Reading a Two-Helix Binder Against an Archaeal Dihydrofolate Reductase

The target was dihydrofolate reductase from an archaeon, the enzyme that reduces dihydrofolate to tetrahydrofolate.

Target sequence, possibly one domain of the full protein: MTEIIIIAALAKNRVIGKDNSLPWSLPEDLKHFKETTRGNAVIMGRRTFESIGGGKALPERLNIILSRSMNEIDGSYISRSLDEAVQLCEDKGYNKIFIIGGSSVYAEALGTATKMILSEIPEDYEGNVFFPEFGEEWKEVSRDKQEGFDIVTYRKE

Starting binder, a minibinder of 67 residues: QLTLQEMKKILIRIYFVLDEMEQKVKKENKNGKGKEEVEQLEMMGERVLELMKIVQELMKKEEEENQ

The two are predicted to dock like this:
């Protein structure tokens, strides 16, 4: 069974980005992201691809970019919808699929994902990109305290 | 000139490249030589994480000075 998992870091005021960049530099969150996603599929929007990967595929992962306008890029696949991206991951033999941003991709994934792993930062940050609000159907099932943030796992009812 | 945001992006890229190199060494080597190389790559990765913490401190300081 394919598992679709949202992974994100968000500030207390729900900021996830500012001008195509993360407004923080949190090494333990980067380490967590690397270890959690390695060997799996990652689905992201164009801005996230440019921000976190520097315009290159993240190594050791199946990289899929959701875009209506992008042409194929070395090392990554382009899909026009989340459903198409998920199907491509399954066709390639990937059973664990991480949604890694940004805001519109997270919002679309809330309807499909069954699990979220959120790095919740206890500070406000200035930014113009936000994690979407989500309803009470998402239940906190664990909270792992780190230095400067908590890794919080939610499951959909 | 490199901005703090550009430095952060470069450090993130280096961190992923080091991880890729480490996994390749592990996959291609079963003798004792691979262990030393893996250890060196892990140490380099930790150094990159230390630099990212410094960048965060500088980013916060820069924001405070602009207020």
């Amino acid at each position: 069974m394919t598992e679709i998992i949202i992974i994100a870091a968000l500030a207390k005021n729900r900021v996830i980005g500012k001008d195509n960049s993360l407004p923080w530099s949190l090494p333990e969150d980067l380490k967590h992201f690397k270890e959690t996603t390695r060997g799996n599929a990652v689905i992201m929007g164009r801005r996230t691809f440019e921000s976190i990967g520097g315009g290159k595929a993240l190594p050791e992962r199946l990289n899929i970019i959701l875009s209506r306008s992008m042409n194929e890029i070395d090392g990554s696949y382009i899909s026009r919808s989340l459903d198409e991206a998920v199907q491509l991951c399954e066709d390639k033999g990937y059973n664990k699929i991480f949604i890694i941003g940004g805001s519109s991709v997270y919002a679309e994934a809330l309807g499909t994902a069954t699990k979220m792993i959120l790095s919740e930062i206890p500070e406000d940050y200035e930014g113009n990109v936000f994690f979407p609000e989500f309803g009470e159907e998402w239940k906190e099932v664990s909270r792992d305290k780190q230095e400067g943030f908590d890794i919080v796992t939610y499951r959909k009812e | 000139q490199l901005t703090l945001q550009e430095m952060k992006k470069i450090l993130i890229r280096i961190y992923f490249v080091l991880d890729e190199m480490e996994q390749k060494v592990k996959k291609e080597n079963k003798n004792g030589k691979g262990k030393e190389e893996v250890e060196q790559l892990e140490m380099m990765g930790e150094r990159v994480l230390e630099l990212m913490k410094i960048v965060q401190e500088l980013m916060k300081k820069e924001e405070e000075e602009n207020q």

Every structure and every verdict on binding in this account came out of computation; nothing was tested at the bench.

The site on the target had three parts. The first was a loop running from N20 to L26, with P23 and W24 at its centre. The second was the helix that followed, which offered P27 and L30 as greasy surface and K31 and K34 as positive charges, with R38 just beyond its end. The third was the loop from K56 to R61, where L58 and P59 sat beside the acidic E60. Three more residues, E123, Y125 and E147, lay at the edge.

The binder met this surface with two helices. On its first helix, F16 lay against the target's L30, F33, K34, L58, P59 and R61, while Y15 covered L30, K31 and K34 and hydrogen-bonded to K34. I12 also touched L30, D19 paired with K34 and R38, and K8 and Q5 reached the 20s loop. On its second helix, L49 rested on the target's P27 and K31, M52 on L30, and Q56 on W24 and S25. Around them, the binder's E46, K53 and K60 formed salt bridges with the target's K31, E147 and E123. Two binder acids sat near target acids: E20 by E60, and E63 by E126. This starting design was the first current lead.

The first mutant carried E20A, E46R and Q56M, and it was predicted to bind about as tightly as the current lead, which stayed unchanged. On the binder's first helix, A20 still touched the target's P59 and now E60, without the like charge that E20 had held there. On the second helix, R46 made no lasting contact in place of the salt bridge to K31. M56 kept only S25, losing W24 and the hydrogen bonds to Y125 and to the backbone of S25. The hydrogen bonds from K8 to the loop and from the backbone of M52 to S25 went too. The contacts alone do not explain why so many losses left the prediction level.

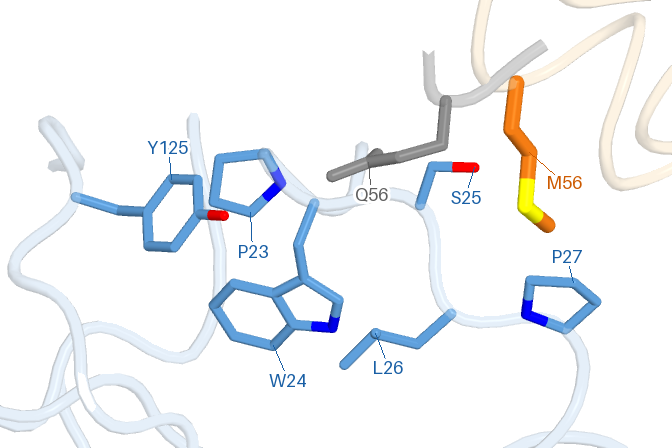
The Q56M mutation, with the old side chain in gray, the new one in orange, and the target's P23, W24, S25, L26, P27 and Y125 in blue. The close-ups each come from a single predicted structure, whose polar contacts are dashed; the description keeps to bonds found in a majority of the models.

The next mutant had a single mutation, K53T, on the second helix. In silico it was on a par with the current lead, so K53 was kept. The lysine had formed a salt bridge with the target's E147; the shorter, uncharged threonine only grazed S25 and P27. An inference is that this charge pair, at the edge of the site, added little to the predicted binding.

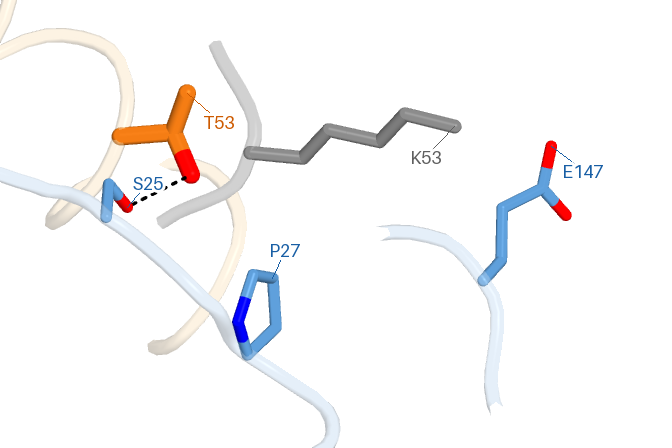
The K53T mutation, shown with the target's S25, P27 and E147.

F16Q changed one residue in the middle of the first helix. This mutant was expected to be a far weaker binder, and it was dropped. F16 had lain against the target's L30, F33, K34, L58, P59 and R61, bridging the target's helix and the K56 to R61 loop. With glutamine there, the model no longer placed the binder with confidence, so no new contacts could be read. The likely reason is polarity: glutamine is a poor substitute for a large aromatic ring on a largely greasy surface.

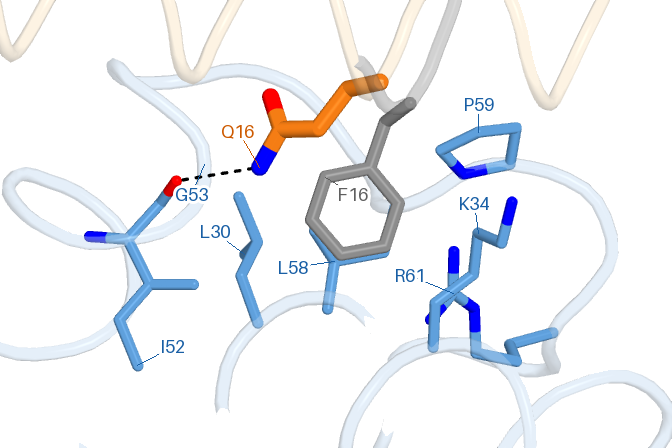
The F16Q mutation, shown with the target's L30, K34, I52, G53, L58, P59 and R61.

Y15F, E20Y and M52I were then made together, and this mutant underperformed the current lead in silico. F15 kept the tyrosine's packing on the target's L30, K31 and K34 but lost the hydrogen bond to K34. Y20 touched P59 and E60 and removed the like charge. I52 made only slight contact with S25 and L30, and the backbone hydrogen bond to S25 disappeared. K8 and Q56 also lost hydrogen bonds to the backbones of the target's W24 and S25. The first mutant had shed similar bonds in the loop without a predicted penalty, so the contacts do not show which mutation was to blame. None was carried forward.

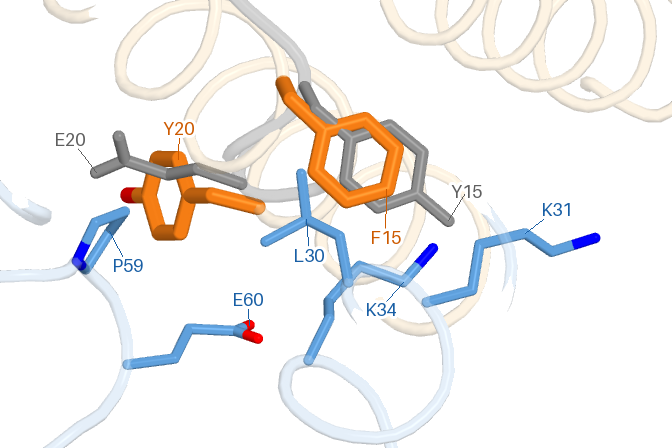
The Y15F and E20Y mutations, shown with the target's L30, K31, K34, P59 and E60.

K60G, alone near the end of the second helix, gave a mutant predicted to bind more weakly, and K60 was retained. The lysine had formed a salt bridge with the target's E123, and glycine, with no side chain, held nothing steady in its place. The loss of a positive charge opposite E123 is a reasonable inference for the drop.

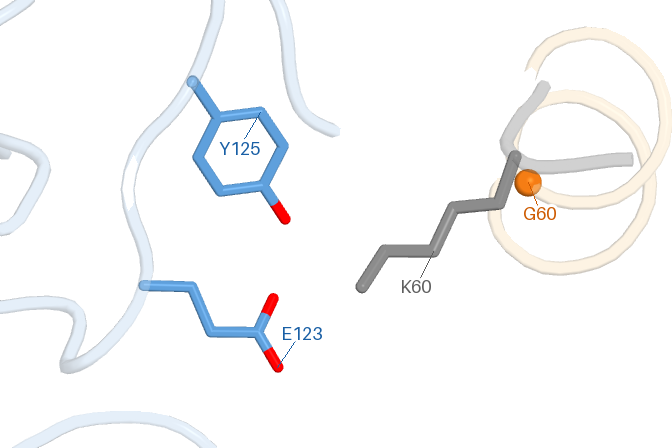
The K60G mutation, shown with the target's E123 and Y125.

The following mutant combined K8F, Y15D and K60N. It was predicted to bind far more weakly than the current lead, and the modelled complex could not be placed reliably. Before the change, K8 had hydrogen-bonded to the backbones of the target's L22 and W24, Y15 had covered L30, K31 and K34, and K60 had paired with E123. The three effects cannot be separated. One plausible contribution is that aspartate at 15 lacks the aromatic bulk that tyrosine had set against L30.

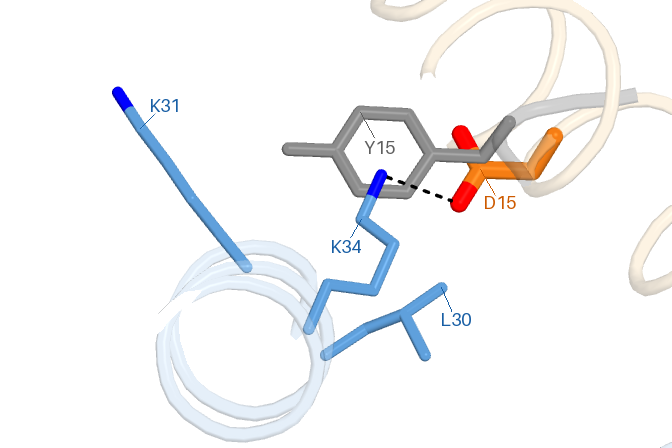
The Y15D mutation, shown with the target's L30, K31 and K34.

K8R, K27R and Q56H came next, as one mutant. It outperformed the current lead in silico and replaced it, so all three mutations were carried forward. R8 rested on the target's L22 and S25, though the lysine's hydrogen bonds to the loop backbone were gone. R27 formed a salt bridge with E60, where K27 had made no lasting contact. H56 gave up the hydrogen bond to Y125, kept the one to the backbone of S25, and packed on L26 as well as W24 and S25. The new opposite charge beside E60 may have helped, but the gain belongs to the trio and cannot be assigned to one member.

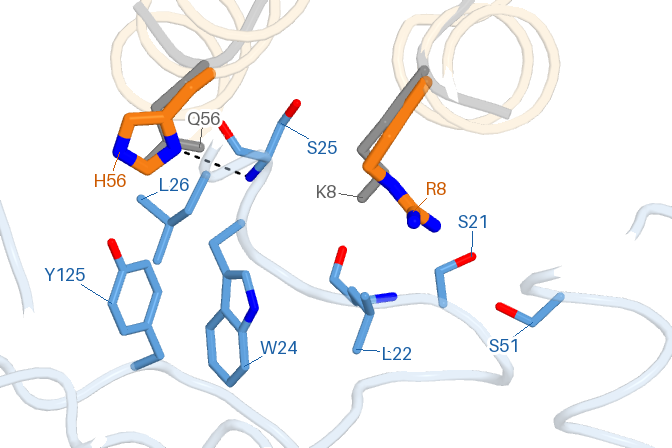
The Q56H and K8R mutations, shown with the target's S21, L22, W24, S25, L26, S51 and Y125.

On this new lead, Q5N, K9Y and F16Q were made together on the first helix. The mutant was expected to be a far weaker binder, and again the model offered no trustworthy placement. In the lead, Q5 had packed on the target's S21 and hydrogen-bonded to it and to the backbone of L22, while K9 had only skimmed N20, S21 and S51. F16 had held its broad greasy contact. F16Q had already failed alone in prediction, so the loss of that aromatic ring is a sufficient explanation, and the mutant says little about Q5N or K9Y.

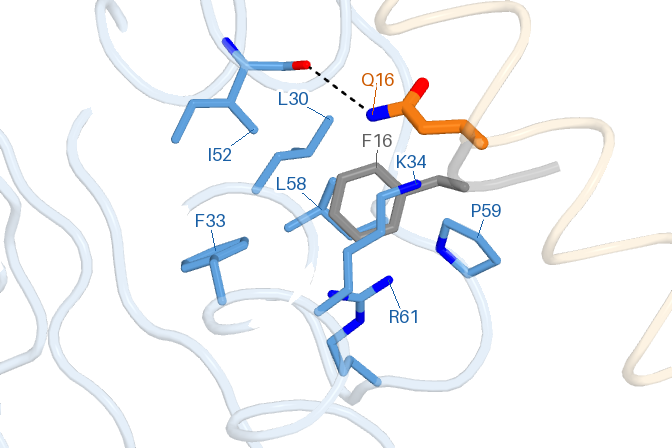
The F16Q mutation, shown with the target's L30, F33, K34, I52, L58, P59 and R61.

I12L, Y15W and E20A formed the next mutant, which matched the current lead in silico and did not displace it. L12 still packed on the target's L30 and added I52. W15 kept contact with L30, K31 and K34 but not the hydrogen bond to K34, and A20 touched P59 and E60 without a like charge. Elsewhere Q5 and R8 lost contacts with S21 and L22. The level result may reflect the greasy bulk preserved at positions 12 and 15.

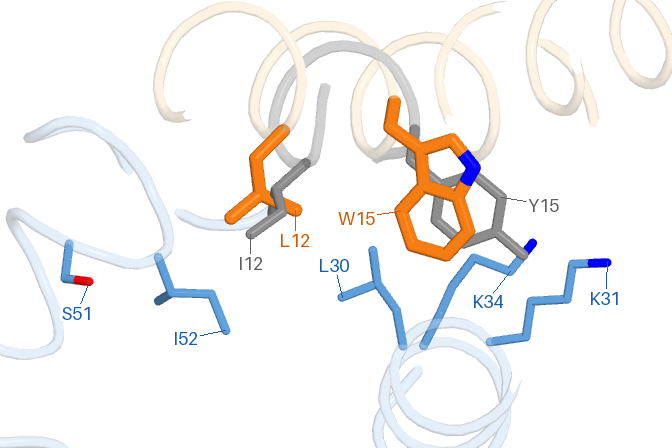
The Y15W and I12L mutations, shown with the target's L30, K31, K34, S51 and I52.

With Q5Y, Q23K and E63H, the mutant was predicted to bind far more weakly, and the lead stood. Y5 packed on the target's S21 and L22 but lost the glutamine's hydrogen bonds. K23 formed a salt bridge with E60 but left R38, and R27 lost its own bridge to E60. H63 merely brushed E126, no longer as a like charge. R8 gained a hydrogen bond to the backbone of W24 and V55 touched S25, whereas M59 came away from P23. K23 may simply have replaced R27 as the partner of E60, with no net gain, but that does not account for so large a predicted drop.

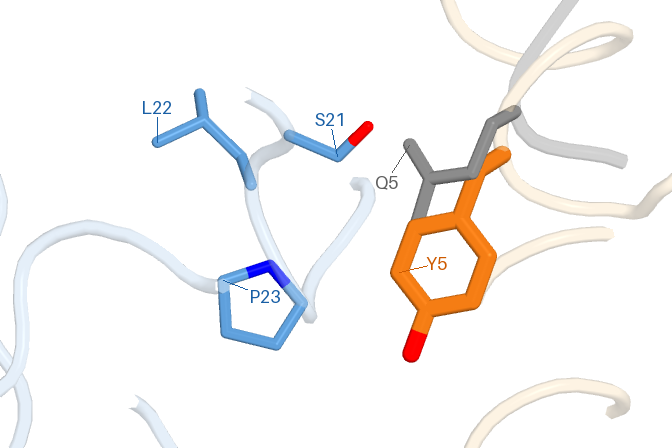
The Q5Y mutation, shown with the target's S21, L22 and P23.

K9D, E20K and E46R followed, and the mutant was rated level with the current lead, which remained in place. D9 only skirted the target's S21. K20 packed on P59 and removed the like charge near E60, though no salt bridge to E60 appeared. R46 lost the pairing with K31. Q5 lost contacts with S21 and L22, while R8 gained hydrogen bonds to S21 and to the backbones of L22 and W24. Those gains at R8 may have balanced the losses at Q5.

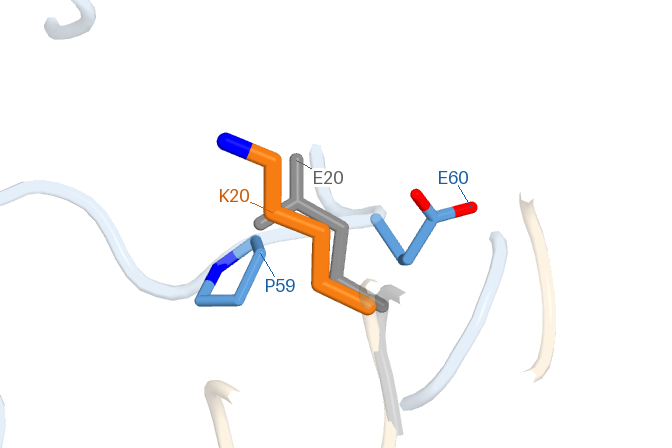
The E20K mutation, shown with the target's P59 and E60.

E46N tested one position on the second helix by itself. The mutant was predicted to bind about as well as the current lead, and E46 stayed. The glutamate had formed a salt bridge with the target's K31, and the neutral asparagine made no stable contact. As a single mutation, it supports the inference that this salt bridge contributed little to the predicted binding.

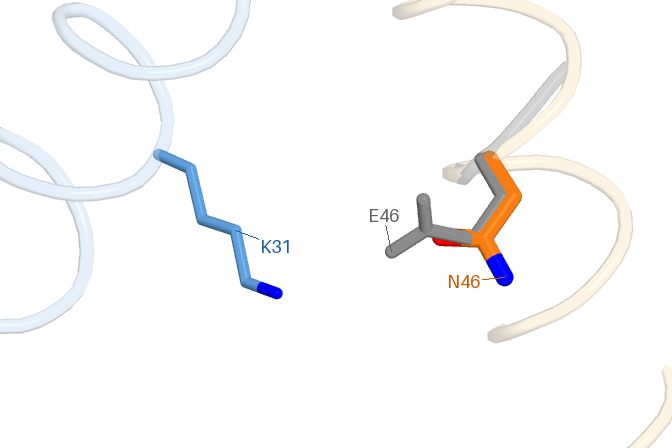
The E46N mutation, shown with the target's K31.

Q23W, E46D and L49W were then combined. This mutant was expected to bind far more weakly, with no dependable placement on the target, and nothing was kept from it. Q23 had touched the target's R38 and E60, E46 had paired with K31, and L49 had rested on P27 and K31. E46D is an unlikely culprit, since it kept the charge and E46N had changed little. The added size of the two tryptophans may have been hard to accommodate, but the mutant cannot say which one mattered.

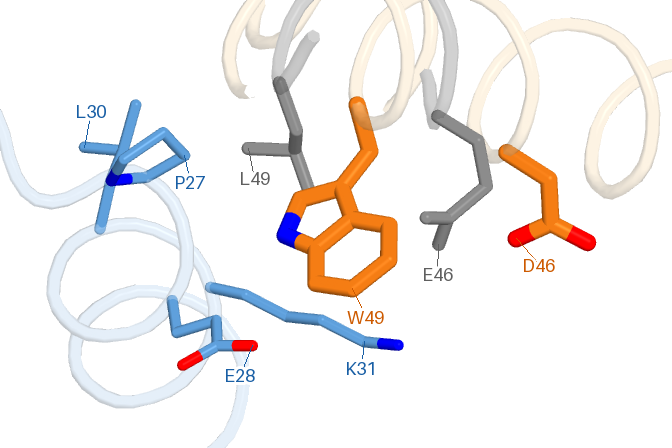
The L49W and E46D mutations, shown with the target's P27, E28, L30 and K31.

F16Q was made once more, now alone on the current lead. The mutant was predicted to be a far weaker binder, as it had been on the starting design. The phenylalanine's contacts with the target's L30, F33, K34, L58, P59 and R61 could not be replaced by any the model trusted. The same inference holds: this patch favours an aromatic, greasy side chain over a polar one, and the three mutations gained since the start did not offset its loss.

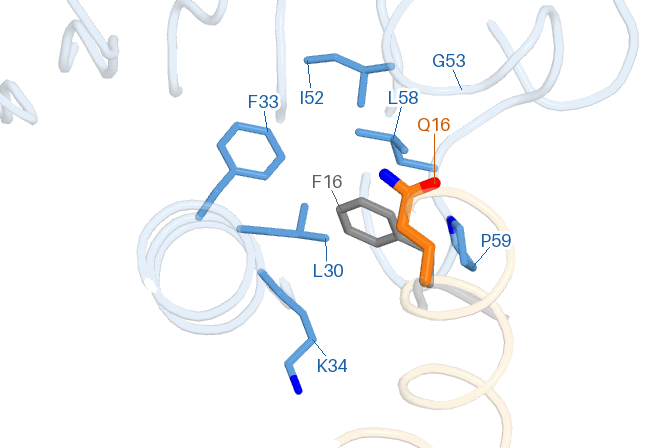
The F16Q mutation, with the variant laid onto the earlier design's pose, shown with the target's L30, F33, K34, I52, G53, L58 and P59.

F16Y, L49A and M52A made up the next mutant, which underperformed the current lead in silico. Y16 still met the target's K34, L58, P59 and R61 but lost L30 and F33. A49 kept P27 and lost K31. A52 barely reached S25, losing L30 and the backbone hydrogen bond to S25. Q5 and R8 lost contacts in the loop, while E20 gained E60 and K53 gained S25. Reduced greasy contact across the centre is the likely reason, though the three mutations share it.

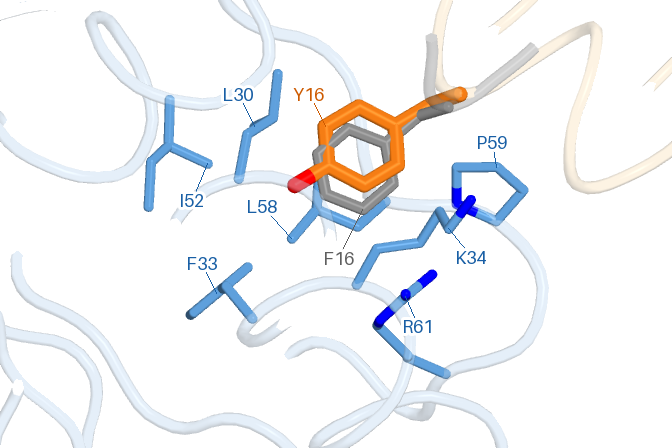
The F16Y mutation, shown with the target's L30, F33, K34, I52, L58, P59 and R61.

T3S, E20G and M52K together gave a mutant with predicted binding close to the current lead's, and the lead was retained. Position 3 touched nothing steadily before or after. G20 just grazed the target's P59 and E60, without the like charge. K52 packed on L30 but lost S25, including the backbone hydrogen bond. D19 gained a salt bridge with R61, and Q5 and R8 lost contacts with S21 and L22. The retained contact with L30 may explain why lysine was tolerated at position 52.

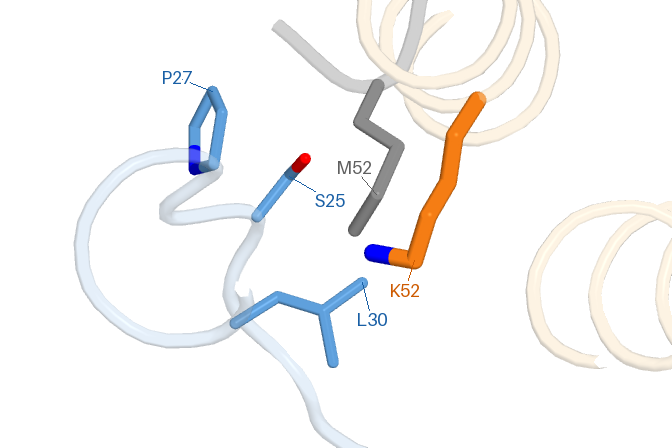
The M52K mutation, shown with the target's S25, P27 and L30.

R13D, Q23D and H56L were the next three to be combined, and the mutant was predicted to bind far more weakly, with its placement again uncertain. In the lead, R13 had come near the target's G53, Q23 had packed on R38 and E60, and H56 had covered W24, S25 and L26 while hydrogen-bonding to the backbone of S25. The new negative charge at 23, close to the target's E60, may have been unfavourable. The share of each mutation remains unknown.

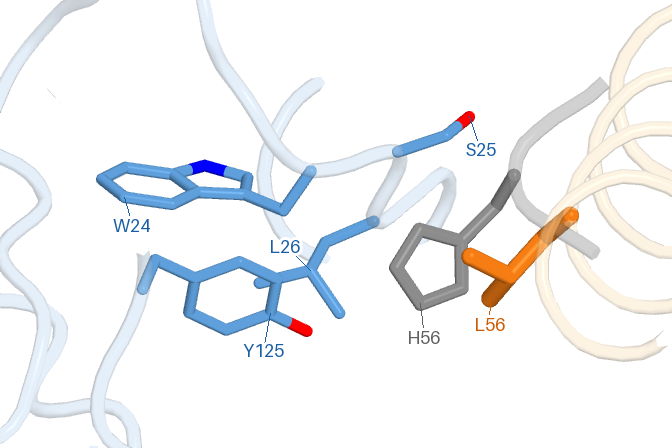
The H56L mutation, shown with the target's W24, S25, L26 and Y125.

E63R was a single mutation near the end of the second helix. Its mutant was predicted to bind more tightly than the current lead and took its place, carrying R63 forward beside R8, R27 and H56. E63 had sat near the target's E126, acid facing acid. R63 instead formed a salt bridge with E123 and packed on Y125, and V55 also came to rest on S25. The inference is one of charge: a positive side chain suits this acidic corner better than a negative one.

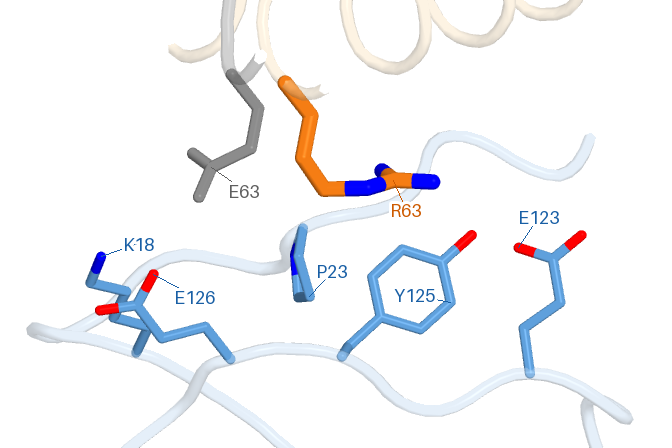
The E63R mutation, shown with the target's K18, P23, E123, Y125 and E126.

R13Y, Y15F and R63E were made together on that lead, and the mutant was expected to be a weaker binder. Y13 packed on the target's K56 and P59 but lost the arginine's hydrogen bond to the backbone of A57. F15 kept its packing and lost the hydrogen bond to K34. E63 now paired with the target's K18, leaving E123 and Y125. K9, I12 and E20 gained small contacts with G54, I52 and E60, while Q5 and R8 lost some in the loop. Undoing the favourable charge at 63 probably contributed, but the other two mutations may have as well.

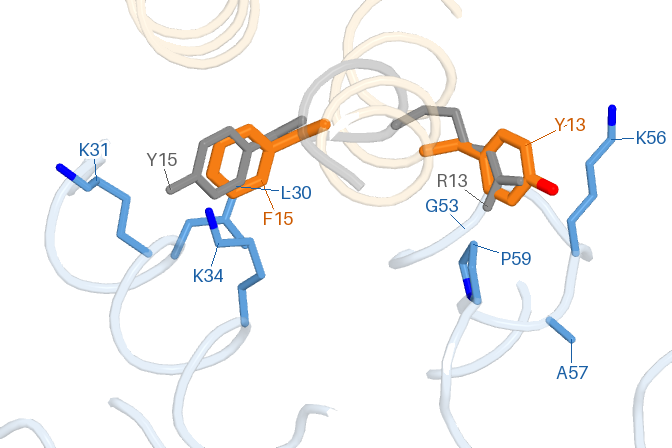
The Y15F and R13Y mutations, shown with the target's L30, K31, K34, G53, K56, A57 and P59.

The current lead therefore stood as the best design overall: the starting binder with K8R, K27R, Q56H and E63R. It was predicted to bind far more tightly than the start, and its modelled interface was confident.

Final binder: QLTLQEMRKILIRIYFVLDEMEQKVKRENKNGKGKEEVEQLEMMGERVLELMKIVHELMKKEREENQ

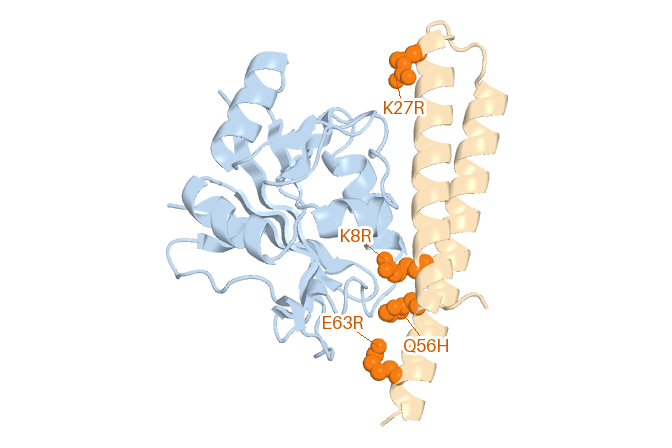
The whole final complex, with the target in pale blue, the binder in pale orange, and the side chains that differ from the start as orange spheres.

What the predictions favor for this target is, first, a greasy centre. Binder position 16 carried the clearest signal. It wants phenylalanine against the target's L30, F33, L58 and P59; glutamine was strongly disfavored on both backgrounds, and tyrosine appeared only in a weaker trio. Position 15 seems to want an aromatic residue over L30, K31 and K34. Tryptophan was tolerated in combination, so the hydrogen bond to K34 looks helpful at most, while phenylalanine occurred only in weaker combinations. Isoleucine or leucine served at position 12. Leucine at 49 is the safe choice over P27, since alanine and tryptophan were seen only in losing groups. Position 52 was more forgiving, accepting lysine in one level combination.

Second, the predictions favor positive charge where the target is acidic. Arginine at 63, facing E123, has the best support because it was tested alone. Lysine at 60 also outperformed glycine when glutamate still occupied 63. Arginine at 27, facing E60, and arginine at 8 and histidine at 56, facing the loop around W24, arrived as a group, so their separate merits are unproven.

Not every charge pair deserves protection. The salt bridges from E46 to K31 and from K53 to E147 could each be removed alone with little predicted change, and E20, near the acidic E60, was replaced in several level combinations. The things to avoid are a polar residue at 16, the loss of aromatic bulk at 15, and an acid at 63. Extra bulk at 23 or 49 and acids at 13 or 23 call for caution, because they were seen only in groups that fared badly.